Mutating an antibody against an acyl-CoA thioesterase

The target, an acyl-CoA thioesterase from Fastidiosibacteraceae: MNDHTTAFKVLENYGNLVIRTVPMPSDCNHGGTIFGGWILSQIDIGASLAAIHYSSGRVVTKAVEKVTFIKPIHVHNQVDIYAKLSKVGNTSVTFDVYVFVSSRTSINELAVTANIVFVRIDDNHKPIGISKLKKESN

The starting antibody Fv: VH: EVQLQQSGAELVRPGSSVKISCKGSGYNFTKNFMNWVKQRPGQGLEWIGQIFPAVDLTNYNGKFKGKATLTADKSSSTAYMQLSSLTSEDSAVYFCASTSEKSQDIIVFWGQGTSVTVSS VL: DIVLTQSPASLTVSLGQRATISCRASESLEVRGINLLHWYQQKPGQPPKLLIYRASKLQSGIPARFSGSGSRTDFTLTINPVEADDVATYYCQQNNIALATFGGGTKLEIK

Residues are numbered sequentially along each chain, without an antibody numbering scheme. The heavy chain meets target Y14, T68, I70, Y98, L110 and T113. The light chain lies against the target's N-terminal helical region and its R104–N108 loop.

Nothing here is measured: all structures and binding effects are computational predictions. Each design is compared with the parent, the best design so far, and its mutations are kept only if it does better.

Design 1. Does predicted binding survive heavy-chain N to V at position 59 with light-chain L to R at position 36? Result: Yes, and it improves, making this the parent. V59 trades a hydrogen bond to target Y14 for packing against target N13 and Y14, while R36 keeps the contact with target I107. A nonpolar group may suit the tyrosine ring, but neither mutation is tested alone.

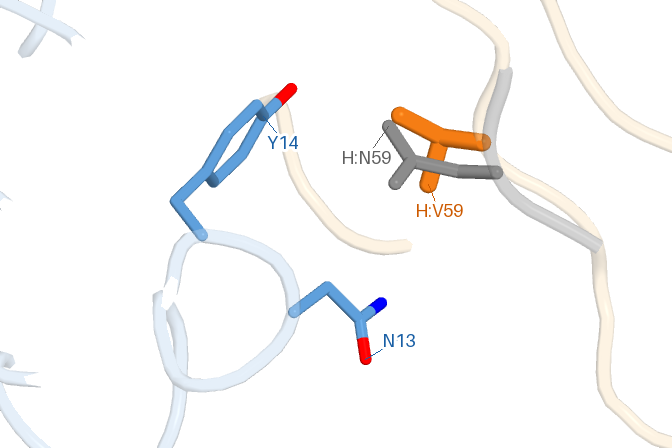
Heavy-chain N to V at position 59 beside target N13 and Y14, with the old side chain gray, the new one orange and target residues blue. The close-ups each come from a single predicted structure, whose polar contacts are dashed; a bond that most other predictions lack is treated as absent in the text.

Design 2. With budget only for predicted gains in binding, does heavy-chain S to R at position 103 qualify? Result: It doesn't; predicted binding goes down. Like serine, arginine only grazes target E109, so the added charge finds no salt bridge. Light-chain I34 also loses contact with target S106.

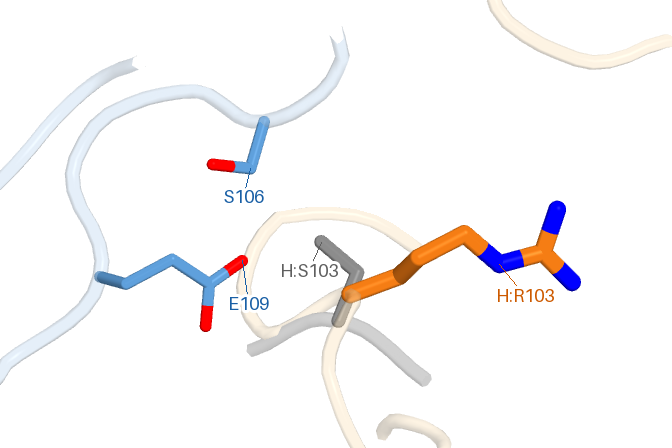
Heavy-chain S to R at position 103, with target S106 and E109.

Design 3. Is light-chain I to H at position 34, with I to W at position 97, worth synthesizing for tighter binding? Result: No, it is predicted to bind worse. H34 hydrogen-bonds to the target R104 backbone but gives up packing on target T105 and S106. W97 touches target V10 and N108, losing both the packing and the backbone hydrogen bond with target Y14. Either mutation could be responsible.

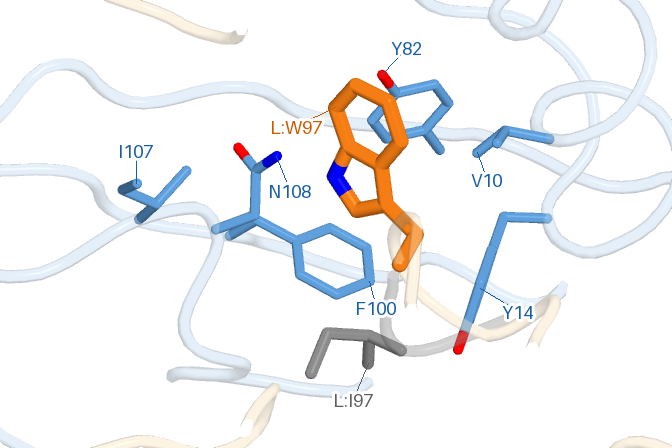
Light-chain I to W at position 97, with target V10, Y14, Y82, F100, I107 and N108.

Design 4. True or false: light-chain I to T at position 34 would outperform the parent. Result: False, it is predicted to underperform. Isoleucine covers target T105, S106 and I107, whereas threonine reaches only I107. The smaller, more polar side chain probably fits this loop less well.

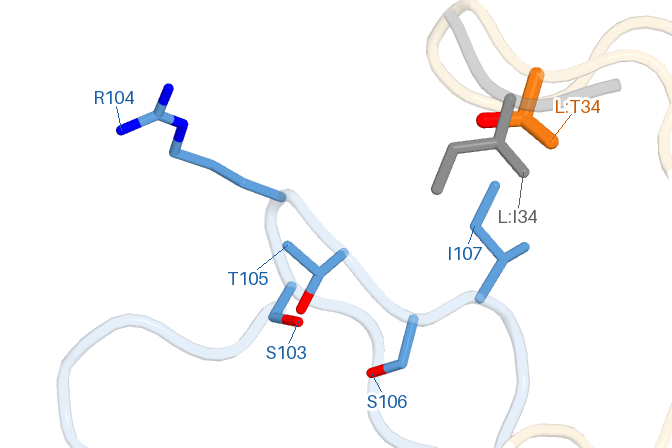
Light-chain I to T at position 34, with target S103 through I107.

Design 5. Does light-chain R to W at position 32, with R to A at position 36, weaken the interaction? Result: No, the modelled interaction tightens, and this becomes the parent. W32 keeps the hydrogen bond to target Q78, exchanges packing on target I107 for Q78 and S103, and removes a positive charge near target R20. A36 retains little of arginine's contact with target I107, which heavy-chain D105 now meets. Heavy-chain K65 gains a salt bridge to target E12. Less repulsion may help, though the mutations cannot be separated.

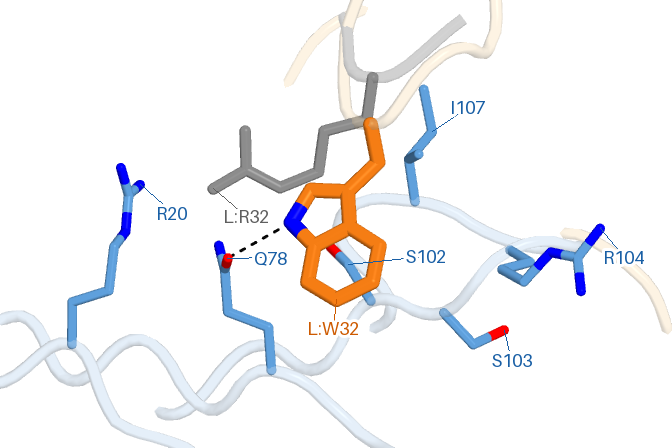
Light-chain R to W at position 32, with target R20, Q78, S102, S103, R104 and I107.

Design 6. With heavy-chain L to G at position 57, does the binder hold on any differently? Result: Yes, its predicted hold is far weaker. Leucine rests against target Y14 and Y98, and glycine has no side chain to cover those rings. That is a likely cause, but the mutant's placement is too uncertain to describe.

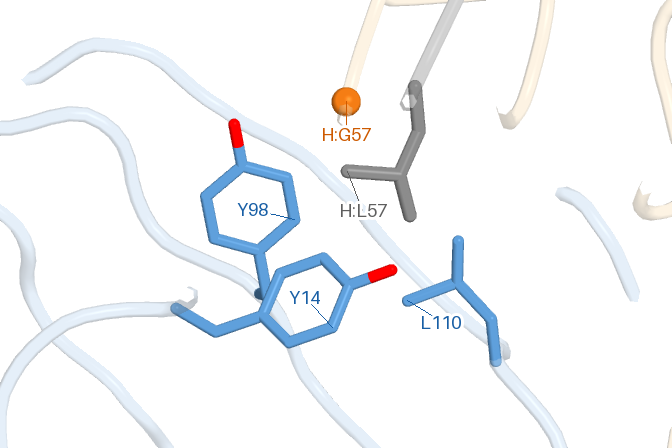
Heavy-chain L to G at position 57, with target Y14, Y98 and L110.

Design 7. Does predicted binding survive heavy-chain V to Y at position 55 with D to V at position 105? Result: No, it weakens greatly. In the parent, V55 sits against target T68 and I70, while D105 touches target I107 near the like-charged E109. Tyrosine may be too bulky, but no reliable complex emerges, and either mutation could be at fault.

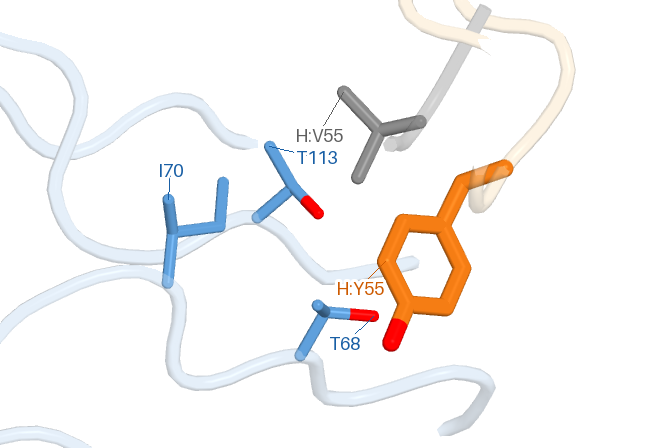
Heavy-chain V to Y at position 55, with target T68, I70 and T113.

Design 8. Does heavy-chain F to Y at position 52, with light-chain R to K at position 54, qualify when only gains are affordable? Result: It doesn't; computed binding falls. K54 preserves the hydrogen bond to the target T105 backbone. Y52 keeps target I70 but loses L110, and heavy-chain K31 loses its hydrogen bond to the I70 backbone. A hydroxyl may suit this nonpolar patch poorly, although lysine could also contribute.

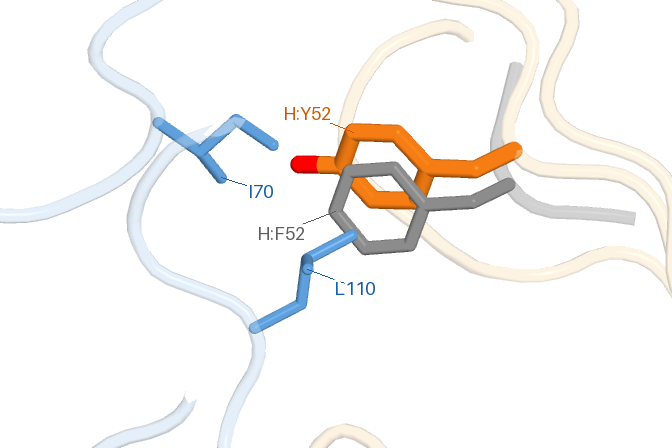
Heavy-chain F to Y at position 52, with target I70 and L110.

Design 9. Is heavy-chain V to I at position 55, with light-chain I to L at position 34, worth making? Result: No, it is expected to bind worse. I55 keeps target T68 but exchanges I70 for T113, and heavy-chain K31 again loses its hydrogen bond. L34 adds target R104 and S106 to isoleucine's T105 and I107, yet the pair brings no benefit.

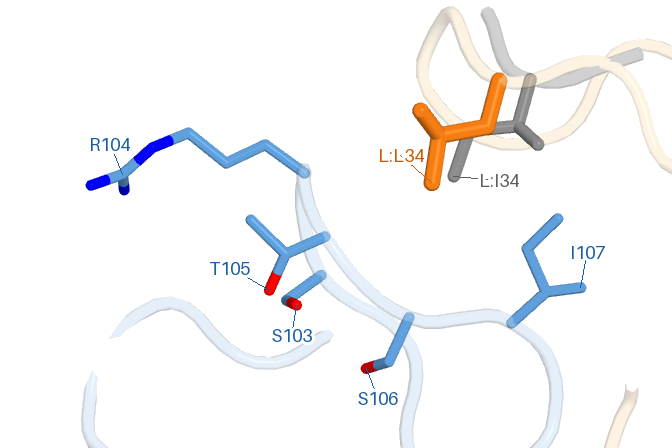
Light-chain I to L at position 34, with target S103 through I107.

Design 10. True or false: light-chain N to S at position 96 would outperform the parent. Result: True, it is predicted to, and it becomes the parent. Asparagine only brushes target T6, and serine only brushes T6 and N108. Nearby, however, light-chain E27 gains packing and a hydrogen bond with target T6, and light-chain A98 meets target V10. The smaller residue may let its neighbours settle closer.

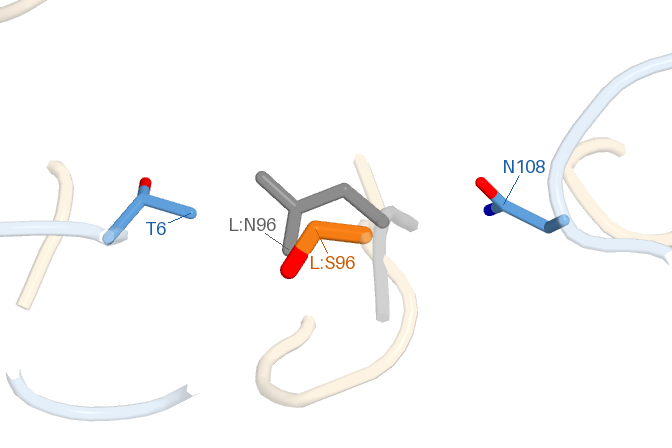
Light-chain N to S at position 96, with target T6 and N108.

Design 11. Does heavy-chain V to N at position 59, with D to P at position 105, weaken the interaction? Result: Yes, the predicted interaction is much weaker. N59 hydrogen-bonds to target N13 and Y14, which valine only skims in this parent. P105 loses most contact with target I107, and heavy-chain Q104 loses its backbone hydrogen bond to target E109. Proline may distort the binder's loop, but its effect is not isolated.

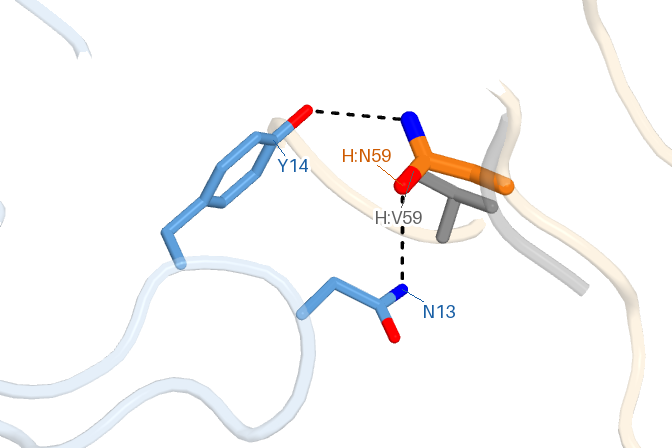
Heavy-chain V to N at position 59, with target N13 and Y14.

Design 12. With heavy-chain E to Q at position 101 and light-chain I to L at position 34, does the hold change? Result: Yes, it is predicted to loosen greatly. E101 lightly touches target K71 and E109, while Q101 has no lasting contact. L34 keeps target T105 and I107. Farther off, light-chain D1 and E27 lose their hydrogen bonds to target H4 and T6. The local contacts explain little of the drop.

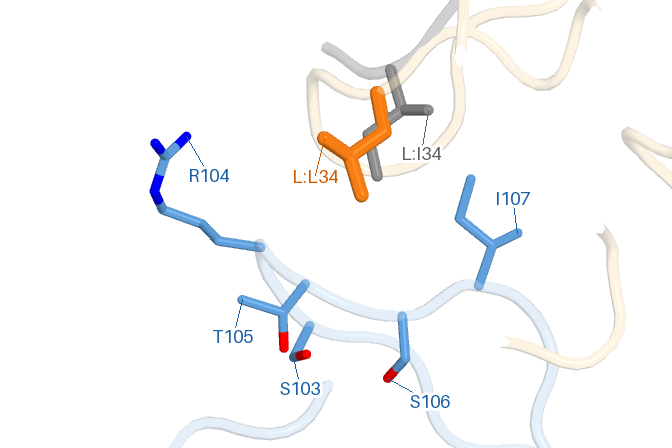
Light-chain I to L at position 34, with target S103 through I107.

Design 13. Does predicted binding survive light-chain I to V at position 97? Result: No, it weakens sharply. Isoleucine nestles among target V10, Y14, Y82, F100 and N108, with a backbone hydrogen bond to Y14. Valine loses all of these and touches target K9 and L11 instead. This largely aromatic pocket seems sensitive to even one missing carbon.

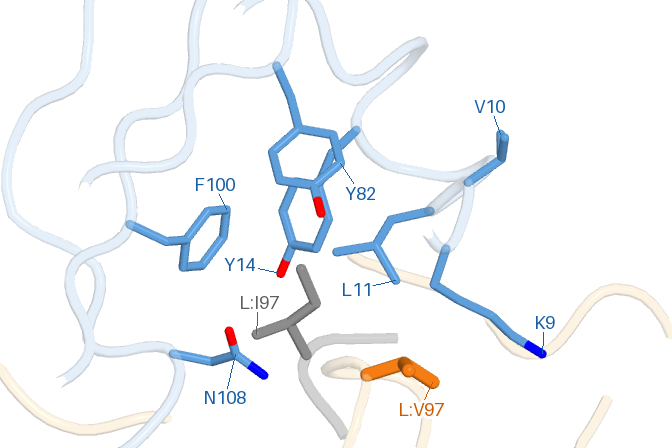
Light-chain I to V at position 97, with target K9, V10, L11, Y14, Y82, F100 and N108.

Design 14. On the same budget, does heavy-chain S to D at position 103, with light-chain I to T at position 34, qualify? Result: It doesn't; predicted binding drops steeply. D103 loses serine's hydrogen bond to the target I107 backbone and puts negative charge near target E109. T34 bonds to the target R104 backbone but loses T105. Both plausibly hurt, and threonine is already unfavorable alone in design 4.

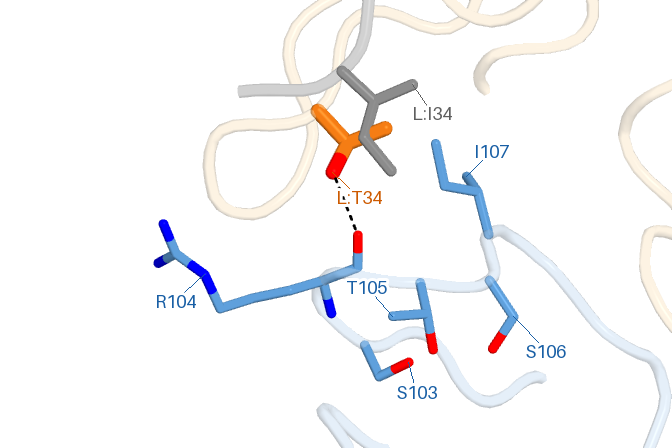
Light-chain I to T at position 34, with target S103 through I107.

Design 15. Is light-chain I to L at position 34 worth synthesizing on its own? Result: No, it is predicted to bind far worse. Leucine spans target R104 through I107, where isoleucine touches T105 and I107. Yet heavy-chain K31 loses packing on target I70, and light-chain D1 loses its hydrogen bond to target H4. The different branching may shift the whole binder, and could also contribute to designs 9 and 12.

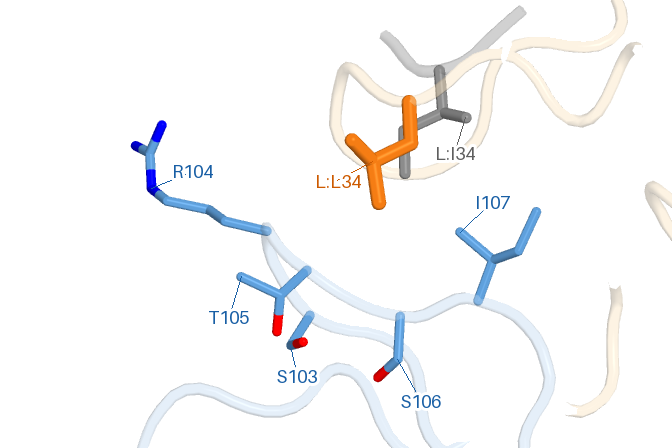
Light-chain I to L at position 34, with target S103 through I107.

Design 10 is the best overall, with a confidently modelled interface and far better predicted binding than the start. It carries heavy-chain V59 and light-chain W32, A36 and S96.

Its sequence: VH: EVQLQQSGAELVRPGSSVKISCKGSGYNFTKNFMNWVKQRPGQGLEWIGQIFPAVDLTVYNGKFKGKATLTADKSSSTAYMQLSSLTSEDSAVYFCASTSEKSQDIIVFWGQGTSVTVSS VL: DIVLTQSPASLTVSLGQRATISCRASESLEVWGINALHWYQQKPGQPPKLLIYRASKLQSGIPARFSGSGSRTDFTLTINPVEADDVATYYCQQNSIALATFGGGTKLEIK

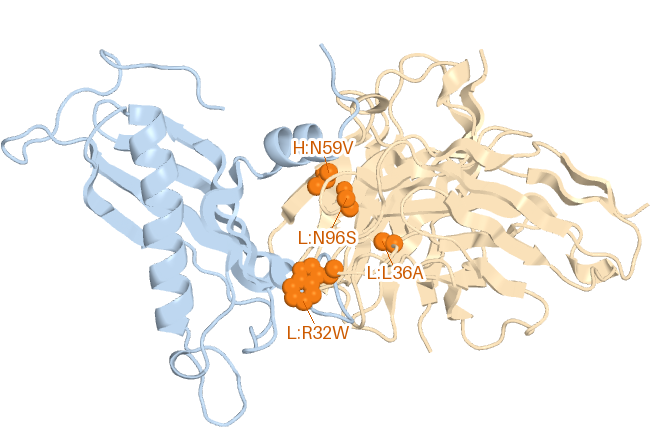
The final complex, with the target pale blue, the binder pale orange and side chains that differ from the start as orange spheres.

The predictions favor closely fitted nonpolar side chains. Single mutations support light-chain I97 in the pocket formed by target Y14, Y82 and F100, light-chain I34 on target T105 and I107, and heavy-chain L57 against target Y14 and Y98. They also favor serine at light-chain 96 and at heavy-chain 103, where it hydrogen-bonds to the target I107 backbone.

Paired mutations give softer support to heavy-chain F52 and V55 around target I70, heavy-chain V59 near target Y14, and light-chain W32 by target Q78, together with A36.

The predictions discourage shrinking or reshaping the nonpolar anchors, charging heavy-chain 103 and, less certainly, replacing heavy-chain D105 or placing positive charge near target R20. On this target, extra contacts at one residue do not guarantee better predicted binding.